The target is a NadR/Ttd14 AAA domain-containing protein from Betaproteobacteria.

Target sequence: MCLIGAECTGKTVLAQQLAEMLGGVVVPEQLRDWCATHGRTPQAHEQAALMQAQIHIENQALALMDKGLSAMVFCDTAPLLTAIYSQQYFADSSLLAAAHAHHQRYALTLWLQPDLPWVPDGLQRDGQAVQAAVHQLLVQHLASHAPVVPVSGIGPERLQAARVALAALSPNSRQASQMTG

Starting binder sequence: SEEEHRAGIAAFLRRYIRKLLARLRAAPDGPRAPALRRTASVLVEIMLLQGPPTDEDREVLRELDEVMA

All structures and outcomes here are computed predictions, and none is measured in an experiment.

## Design 1

Binder F12, in helix 1, rests against target P28, Q30, D33 and I57. Binder Q50, in helix 2, hydrogen-bonds to target H56 and Q60. What do F12Y and Q50N together do to affinity?

Result: They sharply lower predicted affinity, and no reliable bound arrangement emerges. The added hydroxyl may fit poorly, or asparagine may be too short for the hydrogen bonds. The starting design stays.

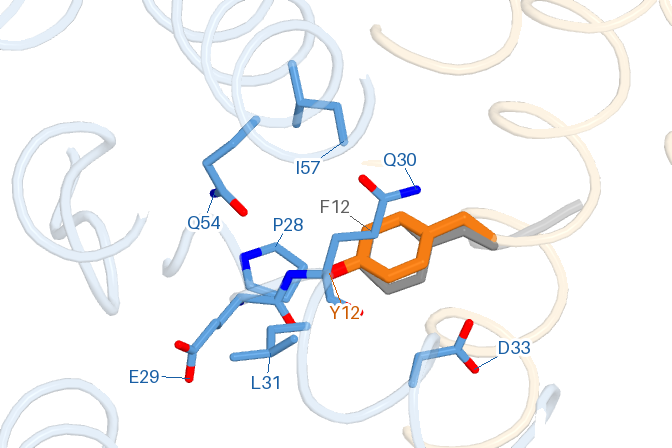
F12Y overlaid on the earlier pose, with the old side chain gray, the new one orange, and target residues including P28, Q30, D33 and I57 blue. Each close-up shows one of several predicted models, with close polar atoms joined by dashes; the description keeps to bonds found in a majority of the models.

## Design 2

Binder H5, in helix 1, touches target Q52 and A53, while binder A35, in helix 2, touches target E20. Suppose someone swaps in H5V and A35V. Is that an upgrade?

Result: Yes, a predicted upgrade, and both substitutions carry forward. V35 reaches target A19 as well as E20, while V5 makes no consistent contact. This comparison alone cannot say which valine helps.

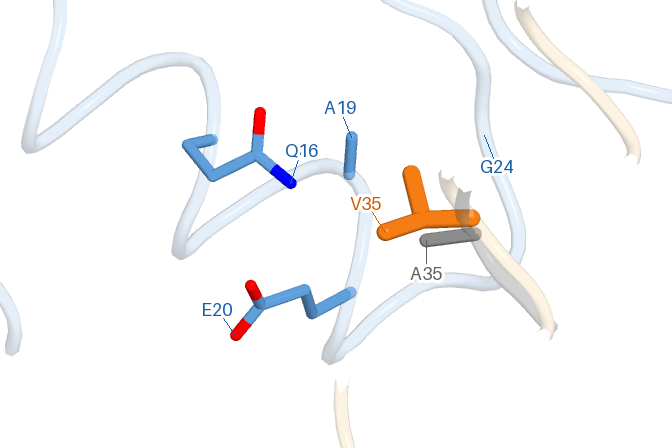
A35V beside target Q16, A19, E20 and G24.

## Design 3

Binder I9, in helix 1, lies against target A53, H56 and I57. What is the binding verdict on I9S?

Result: Unfavorable, with weaker predicted binding, so I9 stays. Serine keeps only the I57 contact. Binder V5 and L13 now meet target H56 and I57 respectively, but apparently cannot replace isoleucine's hydrophobic bulk.

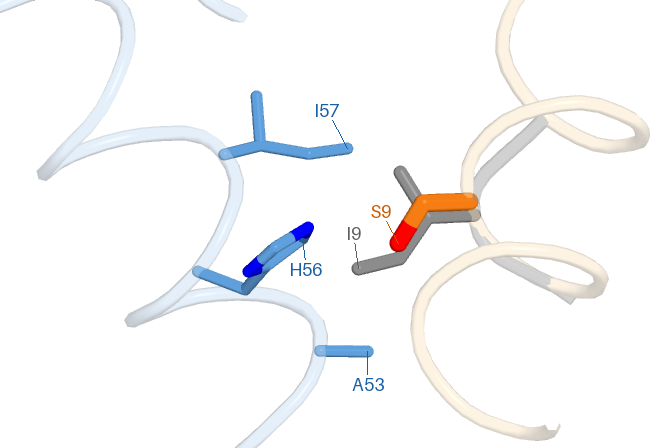
I9S with target A53, H56 and I57.

## Design 4

Binder L49, in helix 2, leans on target Q60. What does L49H do to affinity?

Result: It lowers predicted affinity and is dropped. Histidine only grazes target Q60 and L64, and binder I46 loses a contact with target I57. A flat, polar ring probably fits this helix surface less snugly than leucine.

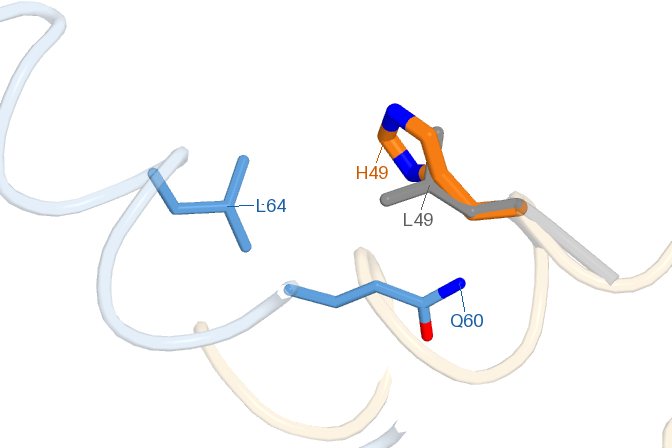
L49H near target Q60 and L64.

## Design 5

In the best design so far, binder V35 touches target A19 and E20. Suppose V35A restores the original alanine. Is that an upgrade?

Result: Yes, predicted binding improves, and A35 carries forward. Alanine touches only target E20, so the contacts do not explain the gain. The binder now differs from the start by H5V alone, which identifies that substitution as the helpful part of Design 2.

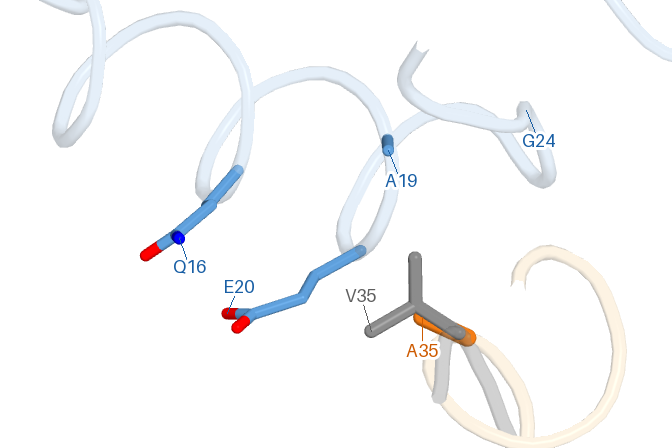
V35A beside target Q16, A19, E20 and G24.

## Design 6

Binder R15, in helix 1, forms a salt bridge with target D33 and touches T37. Binder R38, in helix 2, hydrogen-bonds to the target backbone at A19, G23 and G24. What is the verdict on R15P with R38A?

Result: Strongly unfavorable for predicted binding, and both are discarded. The binder can no longer be placed with confidence. Neither replacement can supply arginine's polar interactions, and proline may also disrupt helix 1, so several causes are possible.

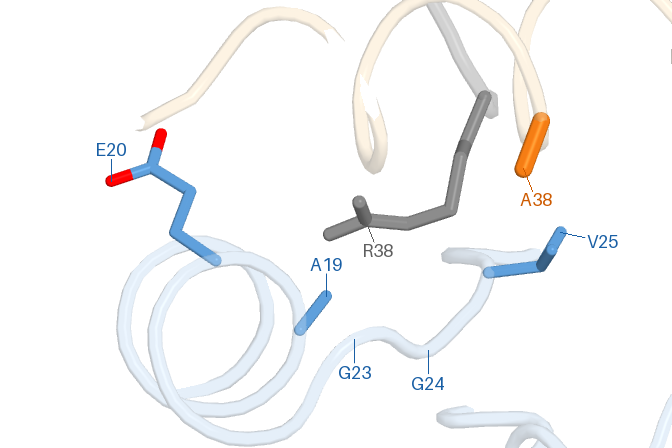
R38A with target A19, E20, G23, G24 and V25.

## Design 7

In the best design so far, binder V5 touches target A53, while binder E59, in helix 3, has no lasting target contact. What do V5F and E59A do to affinity?

Result: They raise predicted affinity, and both carry forward. F5 spans target Q52, A53 and H56, although binder E45 loses its hold on target L64. A59 remains outside the interface. Broader coverage by the aromatic ring is a plausible explanation, but neither substitution is tested alone.

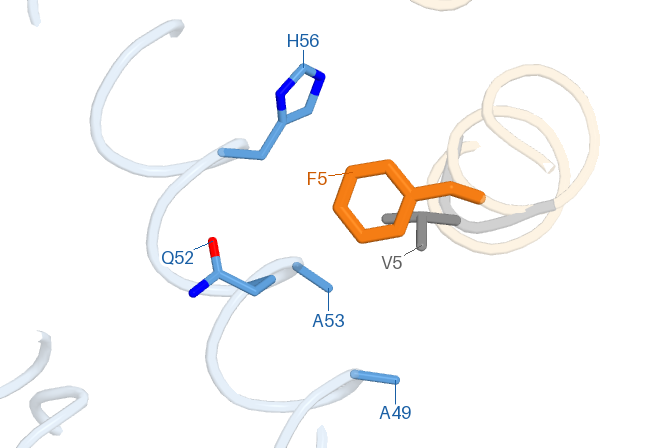
V5F with target A49, Q52, A53 and H56.

## Design 8

Binder Y16, in helix 1, sits against P28 in a target loop. Would swapping in Y16Q be an upgrade?

Result: No, a predicted downgrade, so Y16 stays. Glutamine still touches target P28. Binder F12 gains a contact with target E29, while binder R38 loses one with target V25. Aromatic rings stack well on proline, and glutamine probably offers a poorer surface.

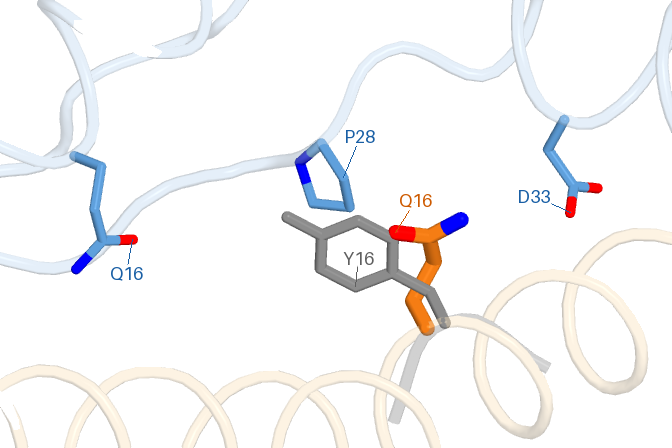
Binder Y16Q with the target's Q16, P28 and D33.

## Design 9

Binder G8, in helix 1, brushes target Q30, and binder Q50 hydrogen-bonds to target H56 and Q60. What is the verdict on G8A with Q50T?

Result: Unfavorable, with much weaker predicted binding, and neither is kept. A8 still only brushes Q30, while T50 loses the hydrogen bonds and just skims H56. Binder L49 also slips off target Q60, though binder E45 settles against target L64. Threonine's short reach may be responsible, but G8A could contribute.

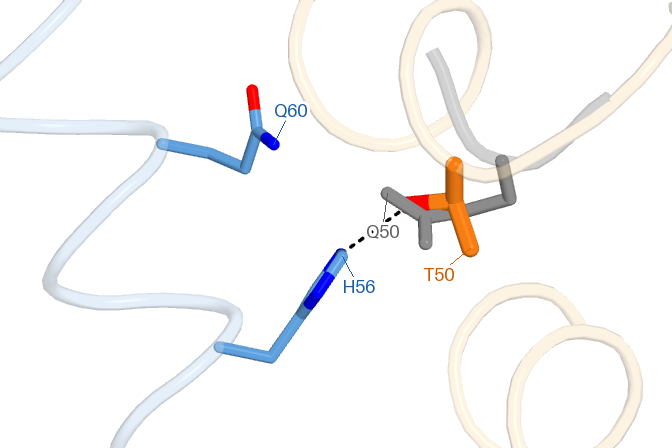
Q50T near target H56 and Q60.

## Design 10

The ring of binder Y16 rests on target P28. What does Y16R do to affinity?

Result: It greatly lowers predicted affinity and is set aside. With no dependable model of the complex, the new contacts are unknown. A flexible, charged side chain may be a poor substitute for an aromatic ring against proline.

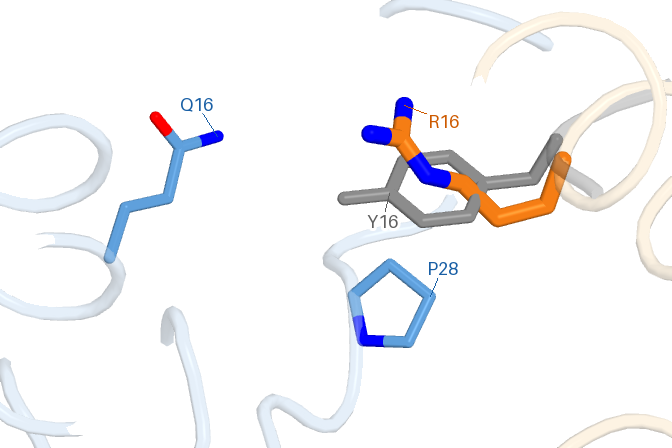
Y16R overlaid on the earlier pose, beside target Q16 and P28.

## Design 11

Binder I9 contacts target A53, H56 and I57, while binder R15 pairs with target D33 and touches T37. Suppose I9M and R15L go in together. Is that an upgrade?

Result: No, a large predicted downgrade that leaves the binder's placement uncertain, and both are dropped. Leucine cannot form the salt bridge, and methionine, though hydrophobic, lacks isoleucine's branched shape. Either change could account for the loss.

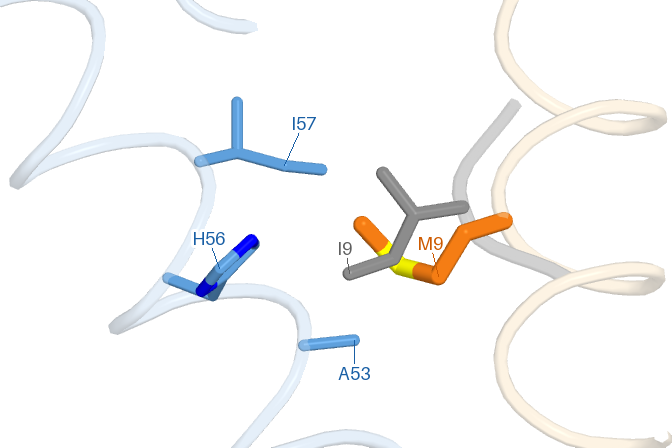
I9M overlaid on the earlier pose, with target A53, H56 and I57.

## Design 12

Binder I9 and Q50 meet the same target helix, the former at A53, H56 and I57 and the latter at H56 and Q60. What is the verdict on I9R with Q50T?

Result: Unfavorable, with far weaker predicted binding and no trustworthy docked structure. Neither is retained. Arginine would bring charge to a largely nonpolar patch, possibly compounding the loss of hydrogen bonds seen with T50 in Design 9.

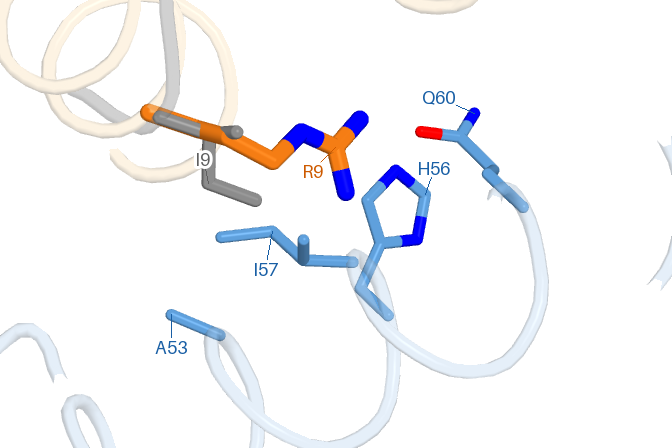
I9R overlaid on the earlier pose, with target A53, H56, I57 and Q60.

## Design 13

Binder F12 touches target P28, Q30, D33 and I57. Binder R38 hydrogen-bonds to the target backbone at A19 and G24 and lies along G23 to V25. What do F12Y and R38K do to affinity?

Result: They lower predicted affinity steeply, and both are rejected. Y12 loses the P28 contact. K38 still touches V25 but bonds to the backbone only at G23. A new hydrogen bond from binder R6 to target H56 does not compensate. Lysine probably cannot bridge backbone oxygens as arginine's broad tip does, although tyrosine may also be costly.

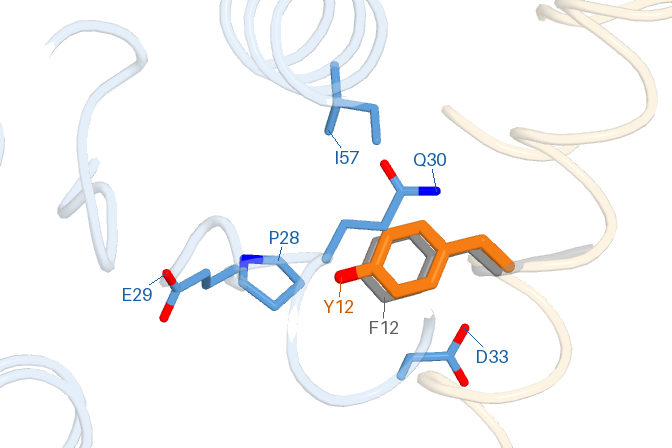
F12Y among target P28, E29, Q30, D33 and I57.

## Design 14

Binder E45, in helix 2, makes only glancing contact with target L64. Would E45Q be an upgrade?

Result: No, more of a wash for predicted binding, so E45 stays. Glutamine sits more fully against L64, which suggests that neither this contact nor the negative charge matters much.

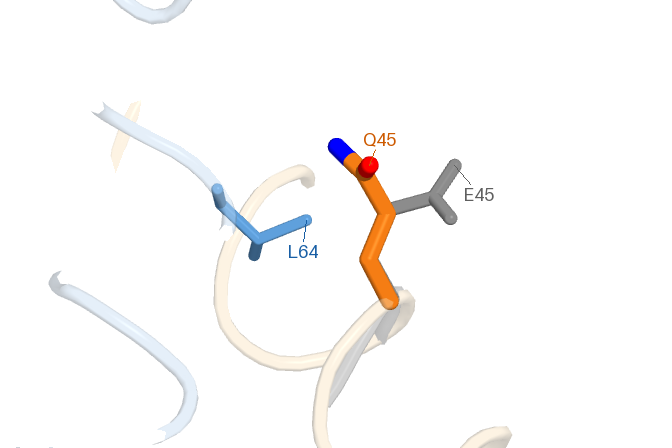
E45Q beside target L64.

## Design 15

Binder Y16 has target P28 as its partner. What is the verdict on Y16I?

Result: Unfavorable, with much weaker predicted binding and no well-defined complex, so tyrosine is retained. Hydrophobicity alone seems insufficient. Glutamine, arginine and isoleucine all fall short here, consistent with a preference for an aromatic face against the proline.

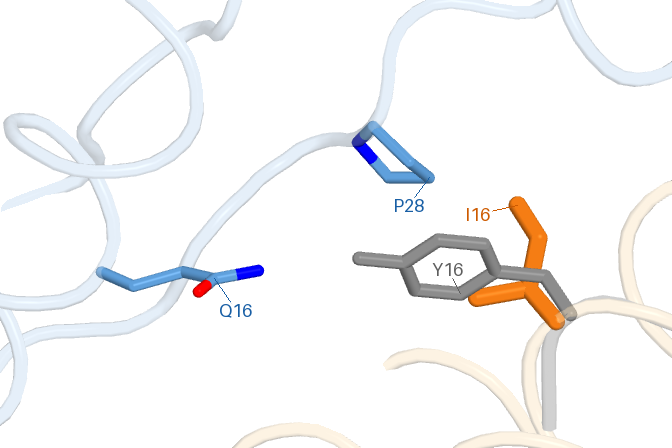
Y16I overlaid on the earlier pose, beside target Q16 and P28.

## Design 16

Binder R38 holds the target backbone at A19 and G24, while binder I46, in helix 2, nestles among target Q60, A61 and L64. What do R38A and I46Q do to affinity?

Result: Predicted affinity falls sharply, the binding position is unresolved, and neither is kept. Alanine cannot make arginine's hydrogen bonds, and glutamine puts a polar group into a hydrophobic contact. Both may hurt, but their effects cannot be separated.

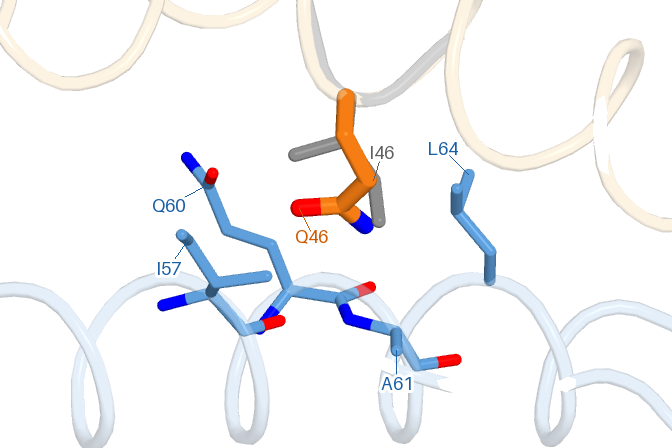
I46Q overlaid on the earlier pose, with target I57, Q60, A61 and L64.

## Design 17

In binder helix 2, L36 has no regular target contact, while T39 touches target V26 and hydrogen-bonds to its backbone. Suppose someone swaps in L36I and T39V. Is that an upgrade?

Result: No, a large predicted downgrade, and both are dropped. I36 stays out of contact, V39 only skims target G24, V25 and V26, and binder R38 loses its contact with V25. Valine resembles threonine in shape but lacks the hydroxyl, so the missing hydrogen bond is a likely cause, though L36I could also disturb the helix.

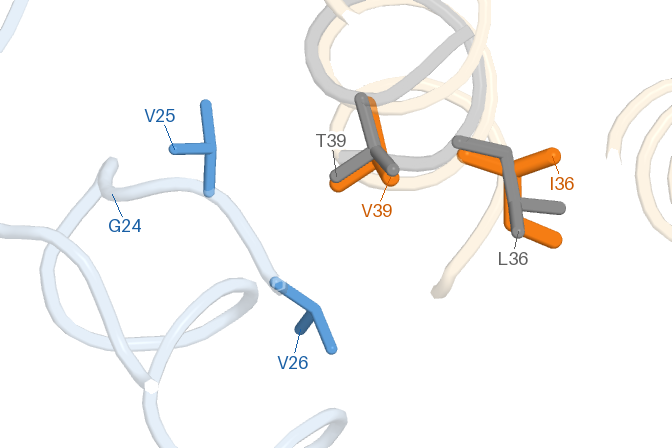
T39V and L36I with target G24, V25 and V26.

## What this target wants

The best overall is Design 7, which differs from the start by H5F and E59A. It has far better predicted binding than the start and a confidently modelled interface.

Final binder sequence: SEEEFRAGIAAFLRRYIRKLLARLRAAPDGPRAPALRRTASVLVEIMLLQGPPTDEDRAVLRELDEVMA

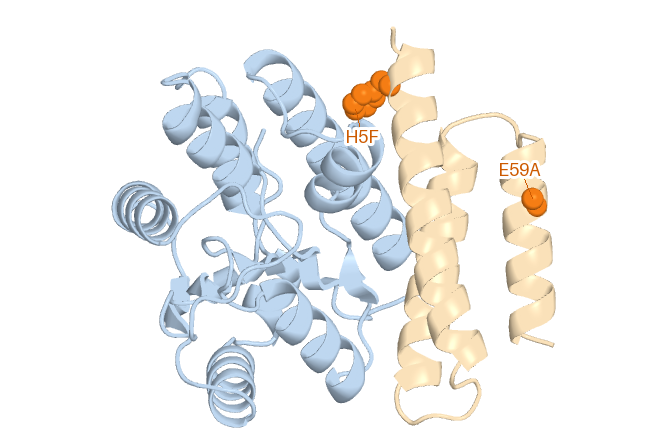
The whole final complex, with the target pale blue, the binder pale orange, and side chains that differ from the start as orange spheres.

On binder helix 1, the predictions favor hydrophobic side chains against the target helix around A53 and H56. Valine outperforms histidine at position 5, phenylalanine does better still when accompanied by E59A, and position 9 prefers isoleucine to serine. Binder F12 and Y16 provide aromatic surfaces for target P28, with the clearest evidence for Y16, and binder R15 supplies a positive charge for target D33.

On binder helix 2, they favor a small alanine at 35, arginine at 38 and threonine at 39 for hydrogen bonds to the target backbone, nonpolar I46 and L49 near target Q60, and a glutamine at 50 long enough to reach target H56 and Q60. Support for binder positions 12, 15, 38, 39, 46 and 50 comes from paired substitutions and is less certain. Position 45 accepts glutamate or glutamine.

The predictions argue against putting polar or charged groups into the hydrophobic contacts, removing the ring at binder position 16, and shortening or removing the side chains that hydrogen-bond to the target, even through substitutions that look conservative.